# Reading a nanobody interface on a Shewanella DUF1488 protein, one change at a time

The surface in question is a mostly helical face of a DUF1488 domain-containing protein from Shewanella, with a loop and the end of a strand along one side. It is a mixed patch, with greasy leucines and an isoleucine set among lysines and acids. The binder is a nanobody that covers it with all three of its CDR loops. Both the structures and the verdicts below were computed, not measured at the bench, so whether any of these designs really binds is unknown.

Target sequence: MNQNLIFGDDVTALESAVRFSAQQQGQVIQCLISFSSLTKLSSLLVTVNNAVTVFEQIRFDIEELAEKAIKDELFEDDGSILL

Starting nanobody: QVQLQESGGGLVQAGGSLRLSCAASGSISKFIKFDWDRQAPGKQRELVATILIGSRTNYADSVKGRFTISRDNAKNTVYLQMNSLKPEDTAVYYCNAIELKKGGRLDEYWGQGTQVTVSS

Co-folded model of the target and the binder:
Amino acid sequence: MNQNLIFGDDVTALESAVRFSAQQQGQVIQCLISFSSLTKLSSLLVTVNNAVTVFEQIRFDIEELAEKAIKDELFEDDGSILL
Amino acid sequence: QVQLQESGGGLVQAGGSLRLSCAASGSISKFIKFDWDRQAPGKQRELVATILIGSRTNYADSVKGRFTISRDNAKNTVYLQMNSLKPEDTAVYYCNAIELKKGGRLDEYWGQGTQVTVSS
Repeated sequence: MNQNLIFGDDVTALESAVRFSAQQQGQVIQCLISFSSLTKLSSLLVTVNNAVTVFEQIRFDIEELAEKAIKDELFEDDGSILL
Repeated sequence: QVQLQESGGGLVQAGGSLRLSCAASGSISKFIKFDWDRQAPGKQRELVATILIGSRTNYADSVKGRFTISRDNAKNTVYLQMNSLKPEDTAVYYCNAIELKKGGRLDEYWGQGTQVTVSS
């Protein structure tokens, strides 16, 4: 599947995940990456206090991960991507 | 289930080089992260090198400039090139991989390890 994805700057720490968005052909795809996944990817302990900082440190890899999940059609029932 | 097998360890004199391989029994393109860890006798396991899905690499300070992690998806293999080896690099080296599953689940895979011994 060809994917032209644009990732926004709407990075928000929630209680146990970071929310961000991708746009594909004008449609917004809501993405969440759990603190657990961030911890495993970054090798840093992630909490609400550092989650956005850690996200930004490895943002390119998170966007590649989201692109792969979208390409592999790993959408949740509500159309979101959970990482 | 994909299995990981390390190879390339052995005995080498200080200042020498080795290349470790982590061969997978299936495609490695599904993995989002690869690590090389090491554990010396009587010490805790230590992260040595990481390569992420977007090719970002990170290294322990003790190996920066001497070790290089890389991957070859066509050969389903991850490598650790170790140059300028020191006696303190003596350890069992393990590869580790992480796969993303639906629902945000992360599945972790480990090899059994390969011994590296650096003589002075």

Residues are numbered straight along each chain as shown, not by an antibody scheme.

In the starting model, the binder's CDR1 put I32 against the target's L41 and L65, while K33 reached the backbone of K40. In CDR2, L52 and I53 sat around L41, D61, L65 and K68, the backbone of G54 hydrogen-bonded to D61, and R56 held the backbone of Q57. In CDR3, I98 and L106 lay against K40, L100 sat on L65 and L83, the backbone of G103 bonded to E76, and E108 formed a salt bridge with K40. This design is the first reference, and each change below was made on the reference of its moment.

## Trial 1: K102N

K102N, placed in the reference, was predicted to shift binding to the target very unfavorably, so the reference stayed as it was. K102 is in CDR3, where it made only light contact with the target's L74, F75 and E76. With N102 the model no longer placed the complex with confidence, so there are no new contacts to compare. Asparagine is shorter and uncharged, and losing a positive charge near E76 may be part of the cost.

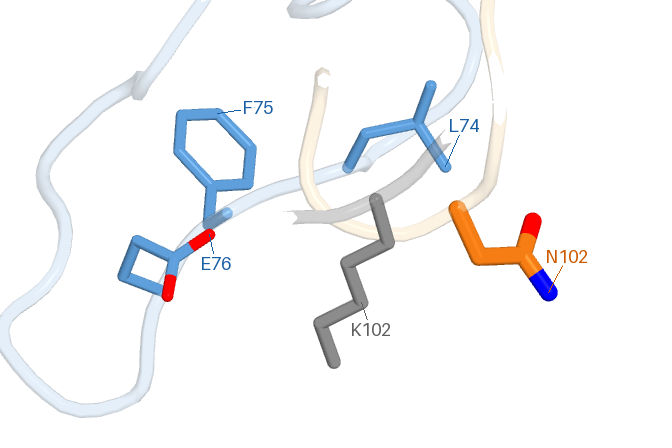
Close-up of K102N, with the old side chain in gray, the new one in orange and the target's L74, F75 and E76 in blue. Only one of the repeated predictions is pictured each time, with dashes for its possible hydrogen bonds; the description keeps to bonds found in a majority of the models.

## Trial 2: S29T

S29T was expected to leave the complex about as strong as before, and it was not carried forward. S29 sits at the rim of CDR1 and only grazed the target's K68; T29 did the same. The binder's K33 also lost its packing on L41 in this model, with no visible penalty. The change adds a single methyl group at the edge, which probably matters little.

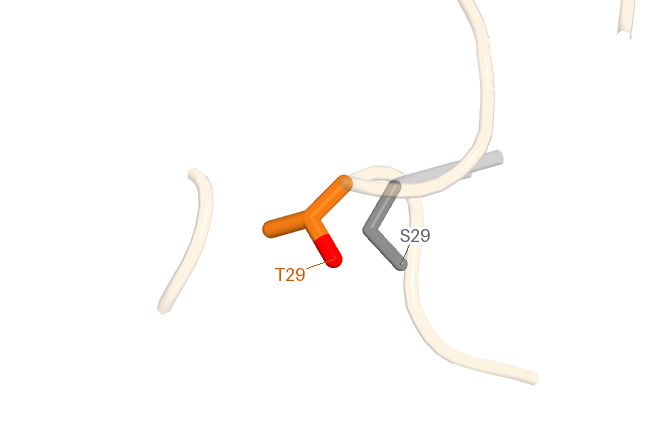
Close-up of S29T, where no target residue is close enough to be drawn.

## Trial 3: G104H

For G104H the predicted binding call was weakened relative to the reference, which was kept. G104 lies in CDR3, lightly touching the target's S37, L82 and L83. H104 left the model without a trustworthy placement, so its contacts can't be read. Glycine has no side chain, and an imidazole ring may simply be too much bulk for this spot.

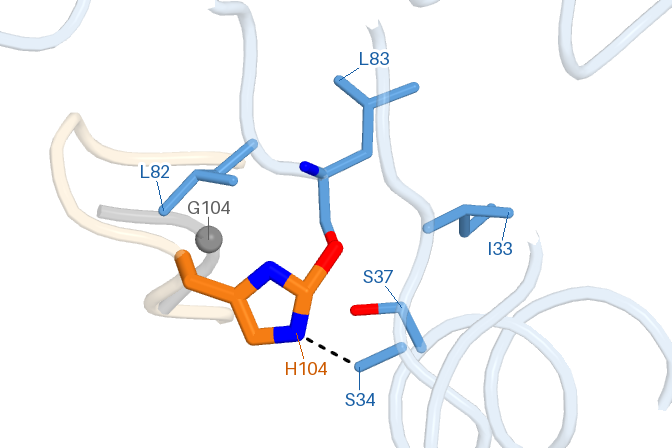
Close-up of G104H, with the target's I33, S34, S37, L82 and L83 drawn.

## Trial 4: G104P

After G104P, the predicted affinity for the target was lower, and the reference again stood. The starting point was the same glycine with its light contacts to S37, L82 and L83, and P104 also gave no dependable complex. Proline is smaller than histidine but still bulkier than glycine, and it is far more rigid, so a poor fit in this loop is a reasonable guess.

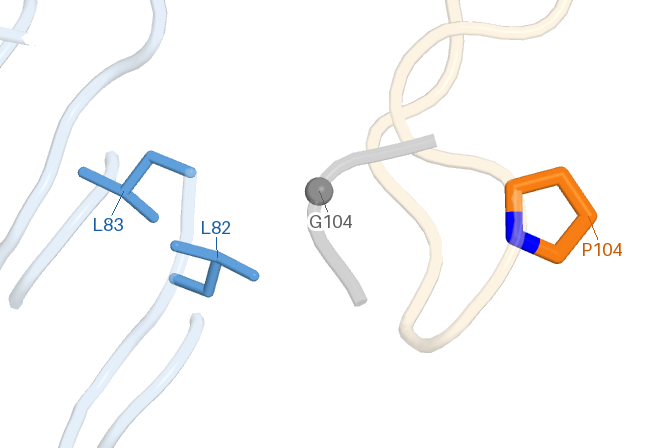
Close-up of G104P, with the variant laid onto the earlier design's pose and the target's L82 and L83 drawn.

## Trial 5: S29A

S29A probably left the binder holding the target about as tightly as before, by the prediction, and the reference did not change. A29 grazed K68 just as S29 had. Removing the hydroxyl cost nothing visible, which suggests that this group was doing no important work at the interface.

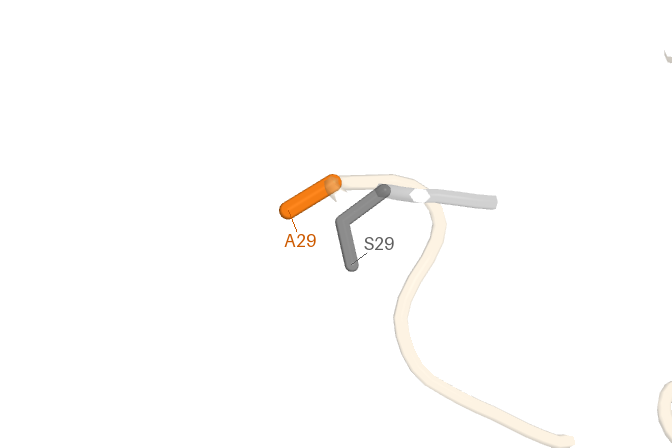
Close-up of S29A, where no target residue is close enough to be drawn.

## Trial 6: G104V

The computed effect of G104V on target engagement was a large reduction, so it was dropped. Once more the light contacts of G104 with S37, L82 and L83 gave way to a complex that the model could not place reliably. Valine is hydrophobic, as are L82 and L83, yet that did not rescue it. Added bulk is what histidine, proline and valine have in common here, and it is the likeliest problem.

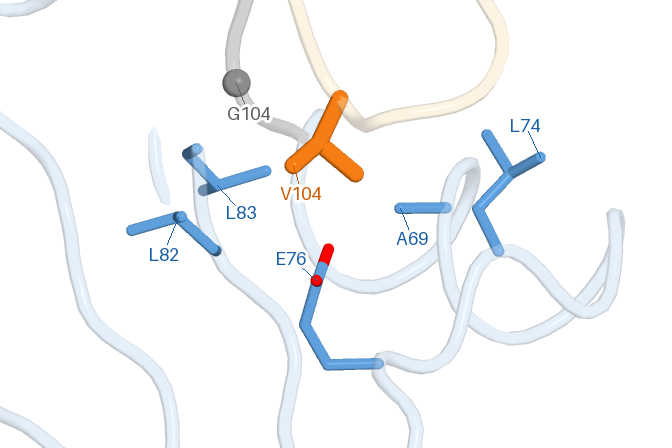
Close-up of G104V, with the target's A69, L74, E76, L82 and L83 drawn.

## Trial 7: I98D

I98D, placed in the reference, was predicted to leave binding about where it was, and the reference was retained. I98, in CDR3, packed against the target's K40. D98 replaced that with a salt bridge to the same lysine, and the binder's K102 now also packed on E76. An acid opposite a lysine is sensible chemistry, but here it seems only to have traded one adequate contact for another.

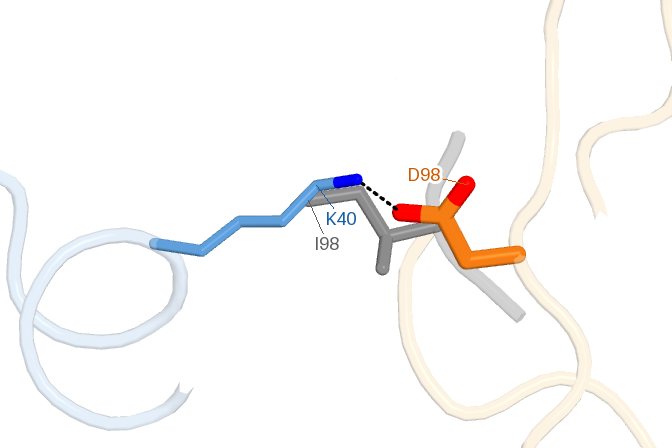
Close-up of I98D, with the target's K40 drawn.

## Trial 8: E108W

E108W was expected to weaken the complex, and the reference held. E108, near the end of CDR3, formed a salt bridge with the target's K40. W108 has no charge to offer that lysine and is much larger, and the model lost confidence in the complex. Either the missing charge or the extra bulk could be responsible; this change alone can't separate them.

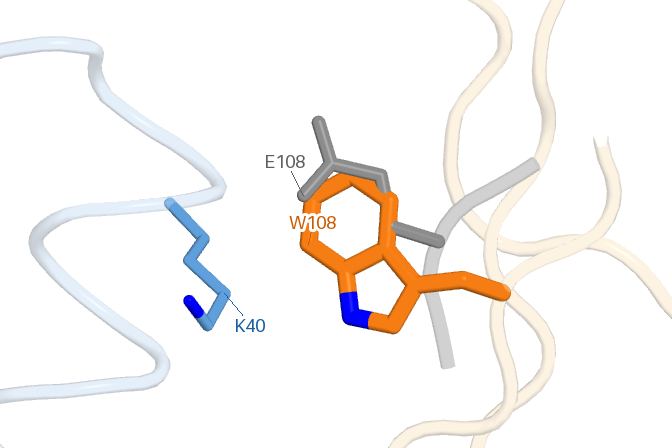
Close-up of E108W, with the target's K40 drawn.

## Trial 9: I98L

For I98L the predicted binding call was essentially unchanged, and the reference remained. L98 only brushed K40, where I98 had packed against it. Taken with the aspartate tried earlier, this suggests that the position tolerates quite different side chains and that its contact with K40 carries little weight.

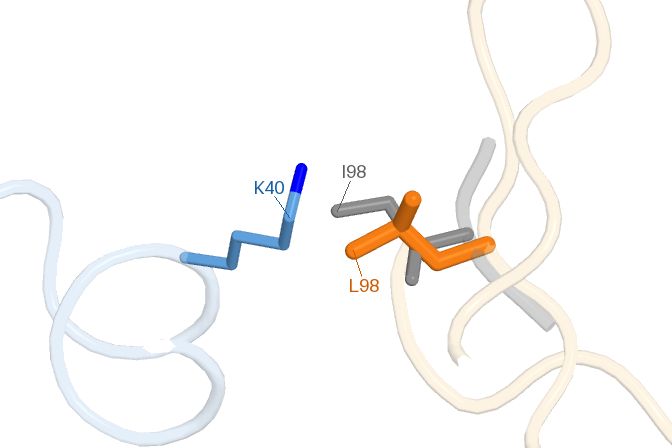
Close-up of I98L, with the target's K40 drawn.

## Trial 10: L100R

After L100R, the predicted affinity was lower, so the change was not kept. L100, in CDR3, rested on the target's L65 and L83, a greasy pairing. R100 gave no confident complex. A likely reason is that a charged side chain is a poor replacement for leucine against hydrophobic neighbors.

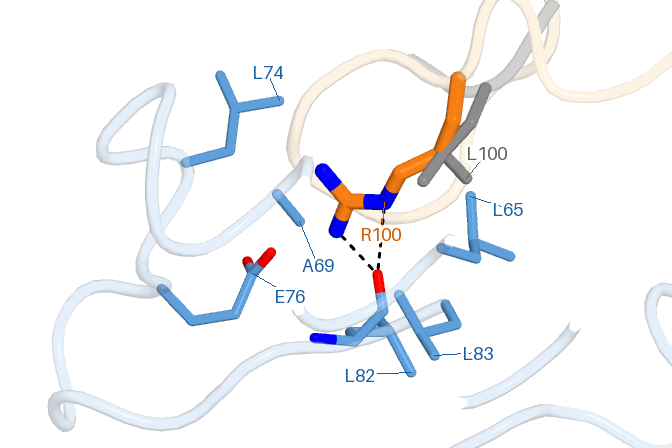
Close-up of L100R, with the target's L65, A69, L74, E76, L82 and L83 drawn.

## Trial 11: L106G

L106G probably left the binder holding the target less tightly, by the prediction, and the reference carried on. L106, in CDR3, packed on the target's S37 and K40. G106 has no side chain with which to do that, and the modelled complex was no longer reliable. The loss of hydrophobic contact is the simplest explanation.

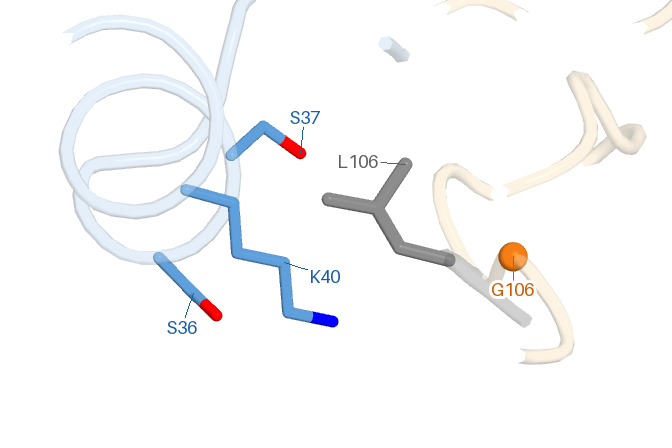
Close-up of L106G, with the target's S36, S37 and K40 drawn.

## Trial 12: I32A

The computed effect of I32A on target engagement was a large improvement, and the design carrying it became the new reference. I32, in CDR1, had packed on the target's L41 and L65; A32 kept only L65. Elsewhere K33 gave up its packing on K40, and I53 its packing on K68. Fewer contacts don't explain a large gain. Perhaps the smaller side chain relieved some crowding, but the contact list does not show it.

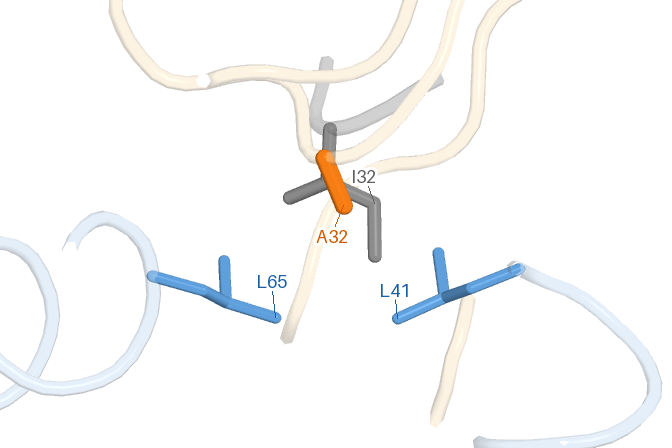
Close-up of I32A, with the target's L41 and L65 drawn.

## Trial 13: K30R

K30R, placed in the I32A reference, was predicted to shift binding favorably, and it was carried forward alongside I32A. K30, in CDR1, had only grazed the target's K68. R30 packed on K68, D72 and L74 and formed a salt bridge with D72. Both side chains are positive, but arginine is longer and has a broader charged group, which probably helped it engage the acid.

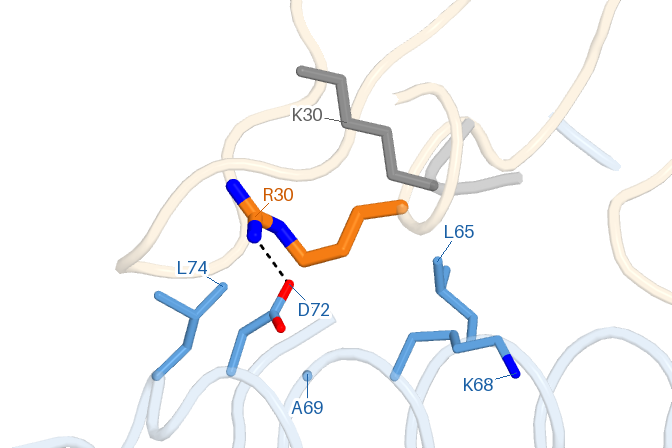
Close-up of K30R, with the target's L65, K68, A69, D72 and L74 drawn.

## Trial 14: L52R

L52R was expected to weaken the complex severely, and the reference stayed put. In this reference L52, in CDR2, packed on the target's I58 and D61. R52 kept D61 and gained a hydrogen bond to the backbone of L41, and the backbone of L106 newly bonded to K40. Against that, I58 lost its contacts with both L52 and R56, and the backbone bond from S55 to D61 disappeared. Swapping a greasy side chain for a charged one beside I58 probably cost more than the new bonds returned.

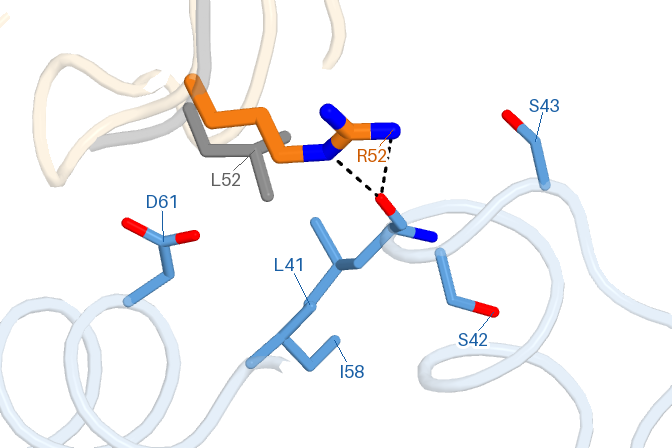
Close-up of L52R, with the target's L41, S42, S43, I58 and D61 drawn.

## Trial 15: L100Y

For L100Y the predicted binding call was about level with the reference, which was kept. Y100 packed more widely than L100, on L65, A69, L74, L82 and L83, and its side chain hydrogen-bonded to the backbone of L82. K102 also gained contacts with L74, F75 and E76, while R30 lost its packing on D72. More contacts brought no predicted gain, and the list doesn't say why. Tyrosine, largely hydrophobic and aromatic, was at least tolerated where arginine was not.

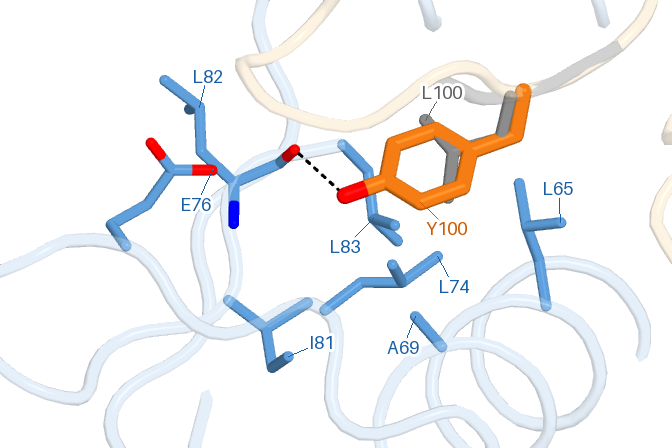
Close-up of L100Y, with the target's L65, A69, L74, E76, I81, L82 and L83 drawn.

## Trial 16: G54S

After G54S, the predicted affinity was much lower, and the change was discarded. G54, in CDR2, bonded to the target's D61 through its backbone. S54 kept that bond, added one from its side chain to D61 and packed on F60. R56 switched from the backbone of Q57 to a salt bridge with D61, and L106 gained a backbone bond to K40, but L52 lost I58 and S55 lost its backbone bond to D61. The added side chain may have disturbed a loop that was already well seated.

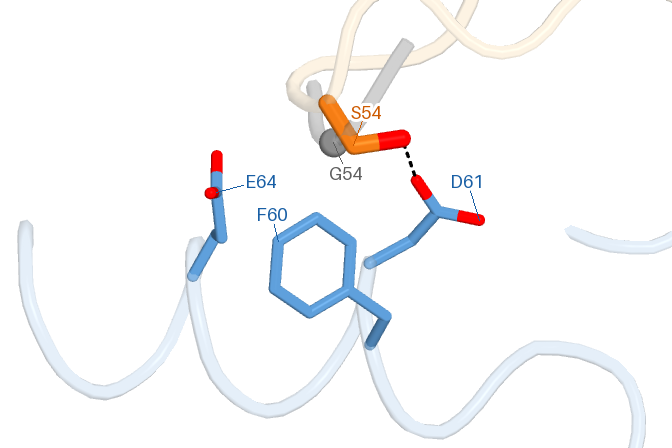
Close-up of G54S, with the target's F60, D61 and E64 drawn.

## Trial 17: K33R

K33R probably left the binder holding the target more tightly, by the prediction, so it joined I32A and K30R in the reference. K33, in CDR1, packed on the target's L41 and hydrogen-bonded to the backbone of K40. R33 kept both contacts and added hydrogen bonds to the backbone of L41 and to S43. Arginine can form more hydrogen bonds at once than lysine, which fits the gain.

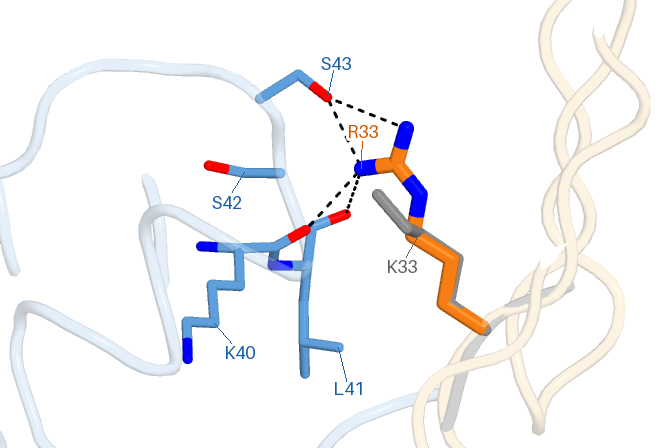
Close-up of K33R, with the target's K40, L41, S42 and S43 drawn.

## Trial 18: I53L

The computed effect of I53L on target engagement was a large reduction, and the reference stood. I53, in CDR2, packed on the target's D61, E64 and L65; L53 kept E64 and L65 but lost D61. R30 lost its salt bridge with D72 and its packing on K68 and D72, while I98 and E108 regained contact with K40. The two side chains are equally greasy and differ only in shape, so a fit that suits isoleucine is the likely issue.

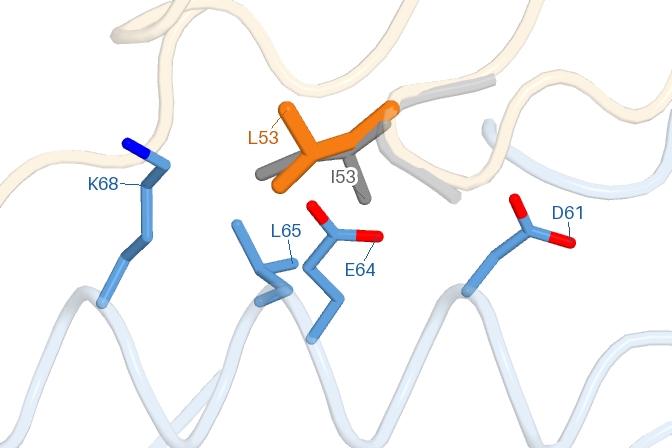
Close-up of I53L, with the target's D61, E64, L65 and K68 drawn.

## Where the design ended up

The overall best is the starting nanobody with I32A, K30R and K33R, predicted to be far better than the start.

Final nanobody: QVQLQESGGGLVQAGGSLRLSCAASGSISRFARFDWDRQAPGKQRELVATILIGSRTNYADSVKGRFTISRDNAKNTVYLQMNSLKPEDTAVYYCNAIELKKGGRLDEYWGQGTQVTVSS

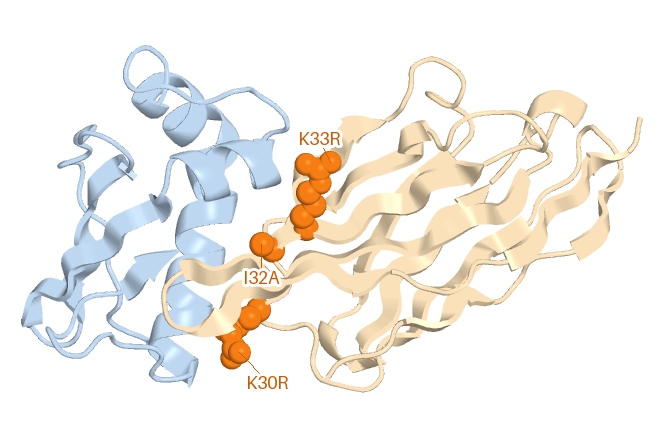
The whole final complex, with the target in pale blue, the binder in pale orange and the side chains that differ from the start as orange spheres.

## What this target wants from a binder

The predictions favor arginine at two CDR1 positions: 30, where it can pair with D72, and 33, where it can reach the backbone of K40 and L41 as well as S43. Between them, at 32, they favor a small alanine over isoleucine beside L41 and L65, for reasons the contacts leave open.

In CDR2 they favor leucine at 52 near I58, isoleucine at 53 against D61, E64 and L65, and a bare glycine at 54, whose backbone bonds to D61. In CDR3 they favor an uncharged, largely hydrophobic side chain at 100 over L65 and L83, leucine rather than glycine at 106 against S37 and K40, and glycine at 104 near L82, where every side chain tried did worse. Lysine at 102 and glutamate at 108 also look worth keeping, though each rests on one substitution, and the salt bridge from E108 to K40 is absent from the final model. Positions 29 and 98 appear forgiving.

What to avoid, on these predictions, is charge in the greasy spots at 52 and 100, and bulk at the two glycines. Contact counting is also a poor guide: G54S added bonds and fared much worse, while I32A lost contacts and fared much better.